# Substitutions in a minibinder against SecA

The target is the bacterial protein export ATPase SecA.

Target sequence: MTTLSSSIADNVITYKVNDPINVDQFIHLLNRTSLGPRRPLDQRDTLAGMLTETDLLVTAWRGDELVGVARSVTDYHFCCYLSDLAVDETCQHGGIGRQLITHTAQQLKPQCRLILIAAPQAVDYYPKIGFETHPSAWHILAGDFLALKR

Starting binder sequence: SEAEAAENILITTFQFFKENPEKARKALEAFKRLGQEKADEFFSEVGSLMAGSKEGKKFRELLSKIKDPDYKKRLARRVGKQLNNIVKAADQ

Structure prediction before any mutation:
């Protein structure tokens, strides 16, 4: 008779909504993803501020290990900016990214718009799961805009 | 740093109030009455509700690191939002 082991439970991915994480957990995860180089991992106060000012945080867990995050700023009714979608590189291709987005969308009114800026290596992913480009999207750094008005 | 202390406060209050939904409801009612403009009074009531717990001790230690009054008001708003989420989840 073969006894099931705890290693089977450790392969199950669980999701949490609005359970906070600390800066060390956030840094550790981002360092294990392609998003890490595009985030200010050496600026702990910035990362802490990002976490504190998050409106909607969905996390993915393999046992006690944080393996994915979807961090959003939103009013729940009209707009949701999905700022950080990151999945541990050893866990990619298992649908965790799609599940993180699904849990995010479940917290929003049906007419609330999910908005993101894809990393270059992810531009082909989002159309495959139903995202559309928006021809009226614009961006500027706040400091750059203020410098224009001096 | 104040930013890291603030995030640790949100973790600490979550840990306590998730397991104490009736106290979370009382804290939320205090936030509705006091608002972020009376952050010191609000955090005093939060601390009283957490009294006698390890989370309450940690909360007081972390709160002493938040010196900027405007930052404290913003943190109070984030704690109020967290409490609302906890109470809504508990009512489900």
């Amino acid at each position: 008779m073969t006894t099931l082991s705890s290693s089977i439970a450790d392969n199950v991915i669980t999701y949490k909504v609005n359970d906070p994480i600390n800066v060390d957990q956030f840094i550790h995860l981002l360092n294990r993803t392609s998003l890490g180089p595009r985030r200010p991992l050496d600026q702990r106060d910035t990362l802490a501020g990002m976490l504190t000012e998050t409106d909607l945080l969905v996390t993915a867990w393999r046992g006690d290990e944080l393996v994915g995050v979807a961090r959003s700023v939103t009013d729940y009714h009209f707009c949701c900016y999905l700022s950080d979608l990151a999945v541990d590189e050893t866990c990619q291709h298992g649908g965790i990214g799609r599940q993180l987005i699904t849990h995010t969308a479940q917290q929003l009114k049906p007419q609330c718009r999910l908005i993101l800026i894809a990393a270059p290596q992810a531009v082909d992913y989002y159309p495959k799961i139903g995202f559309e480009t928006h021809p009226s999207a614009w961006h500027i750094l706040a400091g750059d805009f203020l410098a224009l008005k001096r | 740093s104040e930013a890291e202390a603030a995030e640790n406060i949100l973790i600490t209050t979550f840990q306590f109030f998730k397991e104490n939904p009736e106290k979370a409801r009382k804290a939320l009612e205090a936030f509705k009455r006091l608002g972020q403009e009376k952050a010191d009074e609000f955090f005093s009531e939060v601390g009283s509700l957490m009294a006698g717990s390890k989370e309450g001790k940690k909360f007081r230690e972390l709160l002493s690191k938040i010196k900027d009054p405007d930052y404290k008001k913003r943190l109070a708003r984030r704690v109020g939002k967290q409490l609302n989420n906890i109470v809504k989840a508990a009512d489900q």

All structures and binding outcomes here are computed predictions, not measurements.

1. What do E4D, L10F and I11R do in the binder's first helix, where Glu4 forms a salt bridge with target Arg44, Leu10 touches Thr52, and Ile11 rests against Pro20 and Asn22? The mutant ranks worse, and the starting design stays. No reliable pose emerges, so contacts cannot explain the loss.

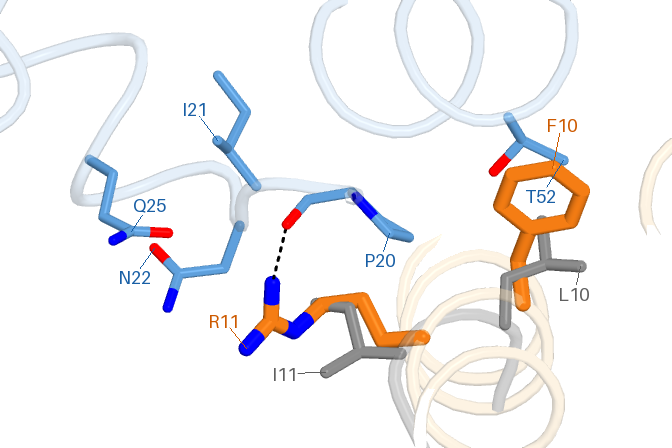
I11R and L10F near target Pro20, Asn22 and Thr52, with old side chains gray, new ones orange and target residues blue. Only one of the repeated predictions is pictured each time, with dashes for its possible hydrogen bonds; only those that persist from model to model count as bonds in the text.

2. Binder Ala3 touches target Asp45, while Lys81, in the fifth helix, pairs with Asp55 and touches Tyr76. How do A3N and K81Y fare? Predicted affinity is higher, making this the running best. Asn3 hydrogen-bonds to Asp45 and reaches Ala48 and Gly49, Tyr81 makes no lasting contact, and binder Arg74 gains a salt bridge to Glu53. The new amide may drive the gain, though it is not tested alone.

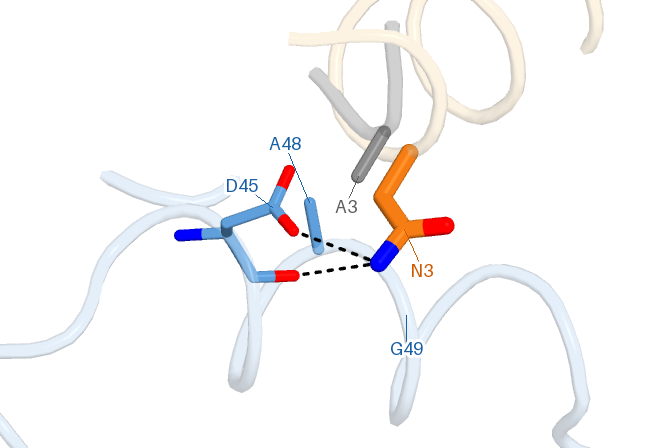
A3N beside target Asp45, Ala48 and Gly49.

3. What follows from F14N and R74H, given that binder Phe14 lies against target Asp19 and Pro20, and Arg74 pairs with Glu53? This mutant ranks worse. Asn14 hydrogen-bonds to Asp19 and His74 to Glu53, but Glu53 loses its salt bridges to binder positions 74 and 78. Hydrogen bonds may not repay the lost charge pairing.

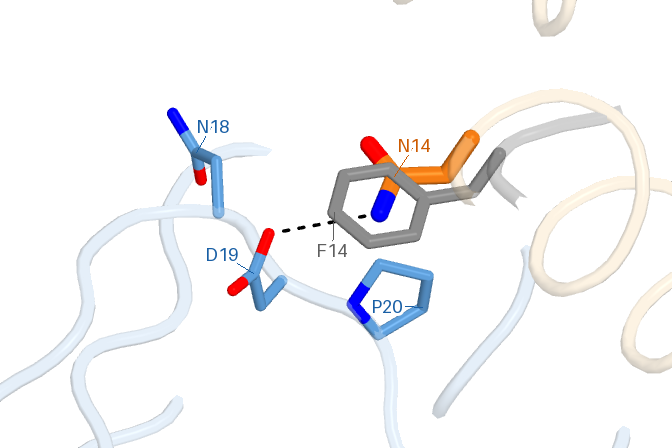
F14N beside target Asn18, Asp19 and Pro20.

4. Binder Tyr71 grazes target Thr52 and Glu53, while Arg78 pairs with Glu53 and Asp55 and hydrogen-bonds to the nearby backbone. What happens with Y71R and R78Y? Predicted affinity is far lower, with no dependable pose. Losing Arg78's charge beside two acids is a plausible cause, although Y71R may contribute.

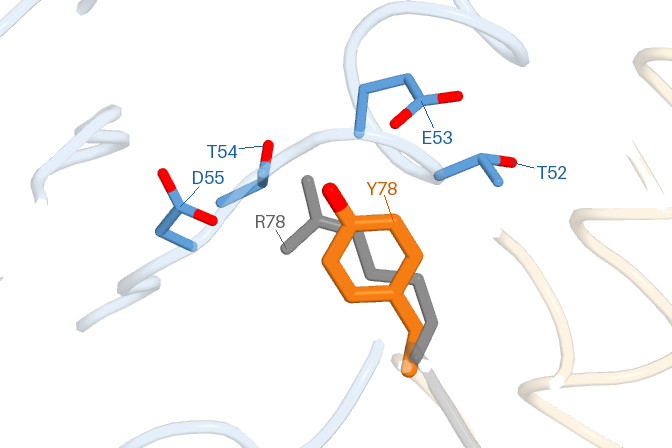
R78Y laid onto the earlier design's pose, near target Thr52, Glu53, Thr54 and Asp55.

5. How does the first helix take E7I and L10Y, where binder Glu7 touches target Leu51 and hydrogen-bonds to Thr52, and Leu10 also meets Thr52? The mutant ranks better and becomes the running best. Ile7 sits against Ala48 and Leu51, keeping the backbone bond to Thr52, and Tyr10 reaches Pro20. Binder Asn3 adds a backbone bond to Thr52. A nonpolar side chain probably suits the Ala48 and Leu51 surface better than an acid.

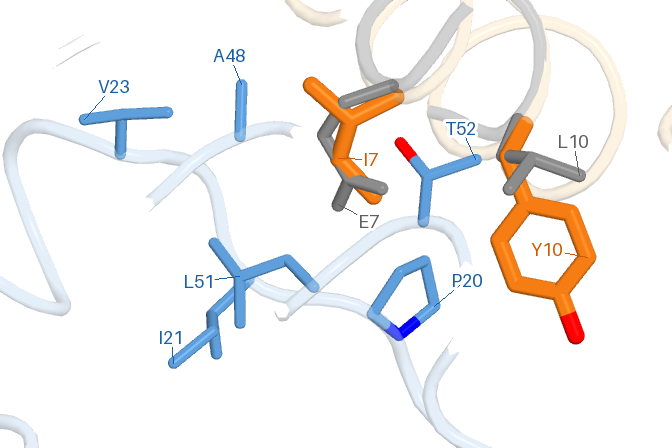
E7I and L10Y among target Pro20, Ala48, Leu51 and Thr52.

6. Binder Asn3 hydrogen-bonds to target Asp45 and Thr52, whereas Lys54, in the fourth helix, has no stable partner on the target. What do N3D and K54E bring? Predicted affinity is lower. Asp3 loses those bonds and puts negative charge beside Asp45, as binder Glu4 now does too. Glu54 makes no lasting contact, so repulsion near Asp45 is the likelier explanation.

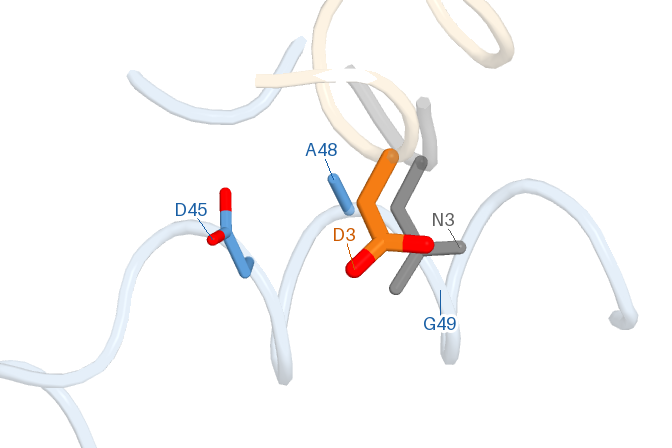
N3D beside target Asp45, Ala48 and Gly49.

7. What about I7Y, I11E and Y71L, when binder Ile7 touches target Ala48 and Leu51, Ile11 meets Pro20 and Asn22, and Tyr71 rests on Thr52? The combination ranks far worse and cannot be placed with confidence. Bulk at position 7 or charge against Pro20 could be responsible, but there are no contacts to check.

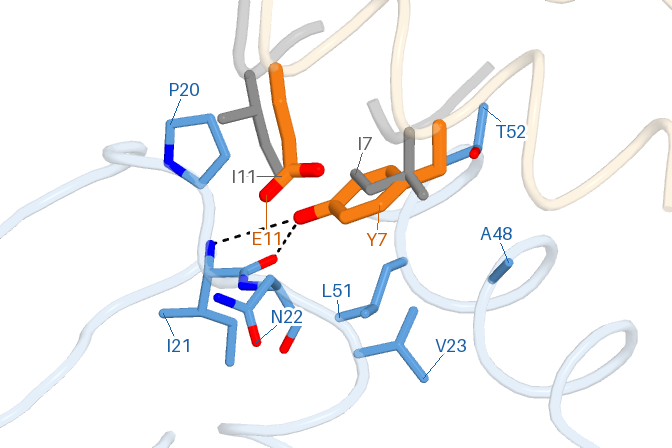
I7Y and I11E among target Pro20, Asn22, Ala48 and Leu51.

8. Binder Glu4 and Lys18 form salt bridges with target Arg44 and Asp19, respectively. Where do E4H and K18Y leave the design? Its predicted affinity is much lower, and its pose is uncertain. These charge pairs may help align the first helix, though their separate roles are unresolved.

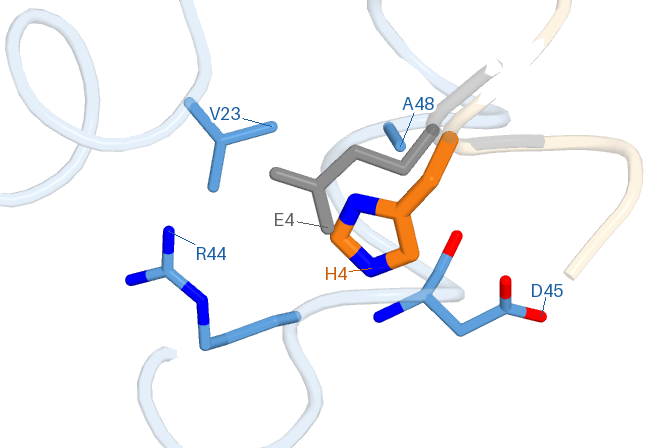
E4H near target Arg44, Asp45 and Ala48.

9. How do N3V and N85H compare, given that binder Asn3 hydrogen-bonds to target Asp45 and Asn85 only brushes Asn18? The mutant ranks far below the running best. Val3 touches Asp45 and Ala48 without hydrogen bonds, His85 skims Asn18 and Tyr76, and binder Ile7 and Arg78 each lose a hydrogen bond. Valine's lack of a polar group probably matters most.

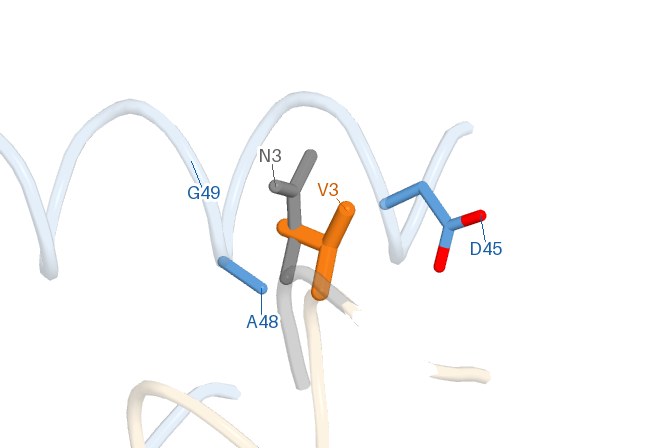
N3V beside target Asp45, Ala48 and Gly49.

10. Binder Lys18 pairs with target Asp19, and Tyr71 leans on Thr52. What is the effect of K18D and Y71F? Predicted affinity is far lower. Asp18 holds no steady contact, and Phe71 merely grazes Glu53. Both the broken salt bridge and the lost Thr52 contact could contribute.

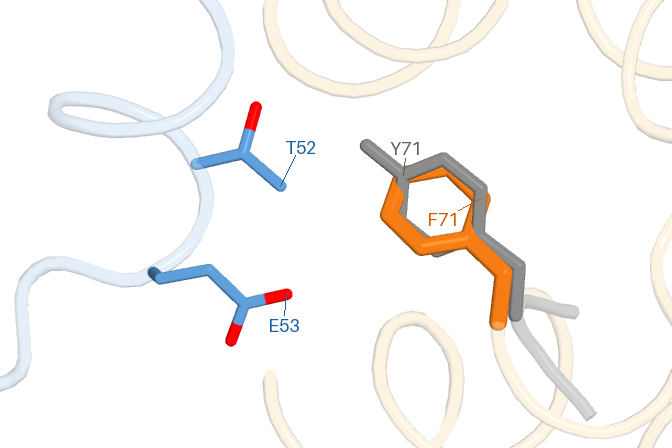
Y71F beside target Thr52 and Glu53.

11. What comes of N3D, I7Y and R78Q, which replace the binder's partners for target Asp45, for Ala48 and Leu51, and for Glu53 and Asp55, respectively? This mutant ranks far worse, and no trustworthy pose is found. Adding an acid and removing a base plausibly disfavors this acidic surface, and Tyr7 may also fit poorly.

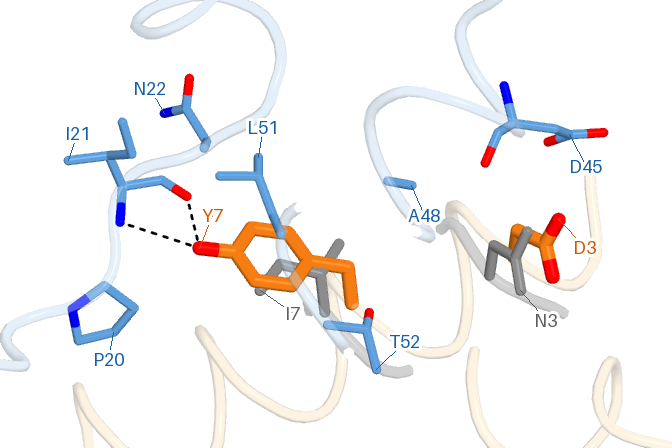
I7Y and N3D among target Asp45, Ala48, Leu51 and Thr52.

12. Binder Ser1 hydrogen-bonds to target Asp45, Ile7 touches Ala48 and Leu51, and Tyr10 meets Pro20. How do S1K, I7L and Y10L fare? Predicted affinity is higher, and all three carry forward. Leu7 keeps isoleucine's contacts and adds Asn22, Leu10 returns to Thr52, and the backbones of Lys1 and Asn3 bond to Asp45. Binder Arg78 loses its bond to Thr52. Leucine's shape may fit position 7 better, but no substitution can take sole credit.

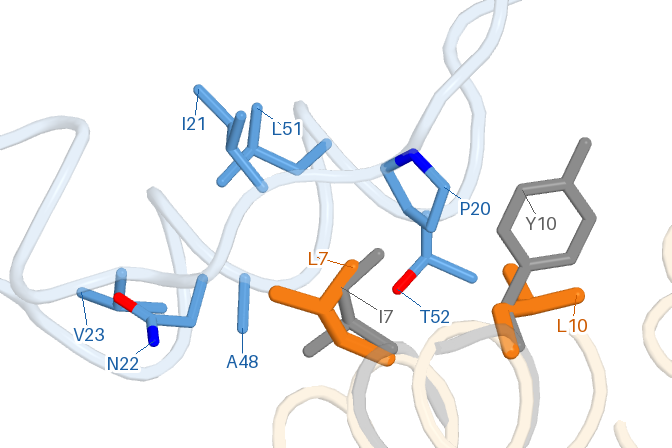
I7L and Y10L among target Pro20, Asn22, Ala48, Leu51 and Thr52.

13. What do N3H and F14Y change, where binder Asn3 bonds to target Asp45 and Phe14 covers Asp19 and Pro20? The mutant ranks worse. His3 keeps asparagine's contacts and Tyr14 adds a hydrogen bond to Asp19, so the contacts do not explain the decline.

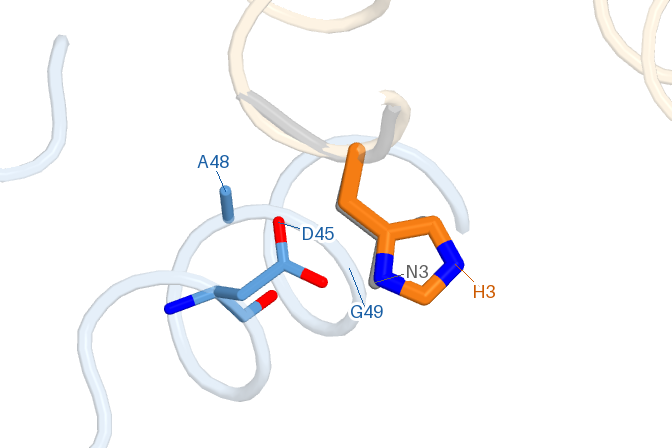
N3H beside target Asp45, Ala48 and Gly49.

14. Binder Asn3 bonds to target Asp45, Leu7 lies among Asn22, Ala48 and Leu51, and Phe14 touches Asp19 and Pro20. What happens with N3D, L7Y and F14Y? Predicted affinity is much lower. Asp3 loses the hydrogen bonds, Tyr7 reaches Ile21 and Val23, and Tyr14 keeps the ring's contacts. Binder Ile11 leaves Pro20, and Arg74 loses its salt bridge. An acid beside Asp45 and a bulkier position 7 may together shift the binder.

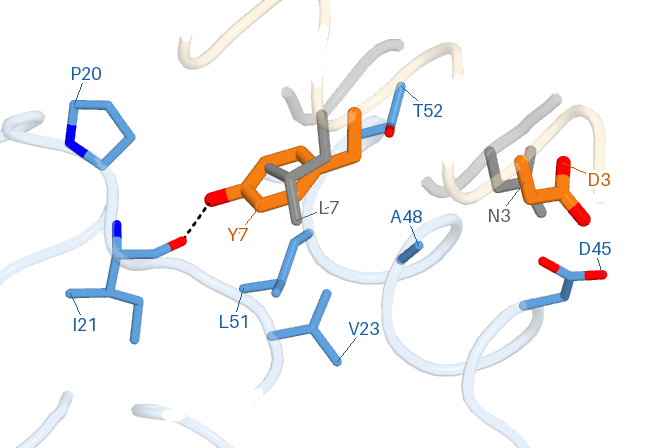
L7Y and N3D among target Ile21, Val23, Asp45 and Leu51.

15. How do K1S, L7Y and N8A fare, when binder Lys1 bonds through its backbone to target Asp45, Leu7 touches Asn22, Ala48 and Leu51, and Asn8 has no regular contact? The mutant ranks worse. Ser1 bonds to Asp45, Ala8 stays unengaged, and Tyr7 bonds to the backbone of Ile21 but lacks the Asn22 contact. Binder Asn3 and Arg78 each lose a hydrogen bond, suggesting that the ring fits at a cost elsewhere.

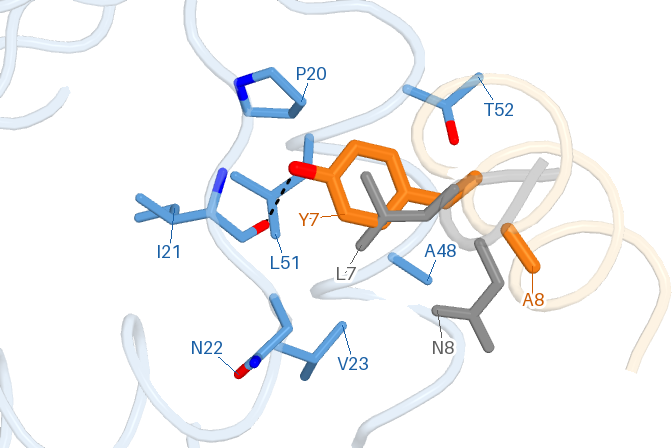
L7Y and N8A near target Ile21, Asn22, Val23 and Leu51.

The best design overall is mutant 12, which ranks far better than the start and differs from it by S1K, A3N, E7L and K81Y.

Final binder sequence: KENEAALNILITTFQFFKENPEKARKALEAFKRLGQEKADEFFSEVGSLMAGSKEGKKFRELLSKIKDPDYKKRLARRVGYQLNNIVKAADQ

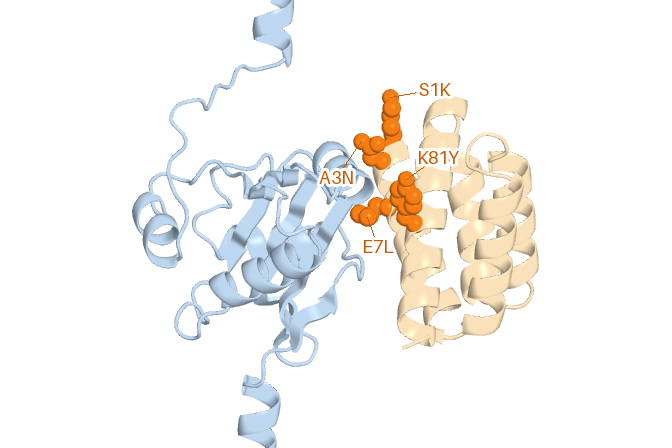
The final complex, with the target pale blue, the binder pale orange and side chains that differ from the start as orange spheres.

Along the binder's first helix, the predictions favor asparagine at position 3 to hydrogen-bond with target Asp45, and an aliphatic residue, leucine in the best design, at 7 against Ala48 and Leu51. Nonpolar Leu10, Ile11 and Phe14 cover target Thr52 and the loop around Pro20.

They also favor complementary charges: binder Glu4 facing Arg44, Arg74 facing Glu53, and Arg78 facing Glu53 and Asp55. Binder Lys18 seems worth keeping, although its salt bridge to Asp19 is not among the final contacts.

Mutants with aspartate, valine or histidine at 3, tyrosine at 7, a charge at 11, or a replacement for Phe14 or Tyr71 all rank lower. These are choices to avoid, bearing in mind that each is tested only alongside other substitutions.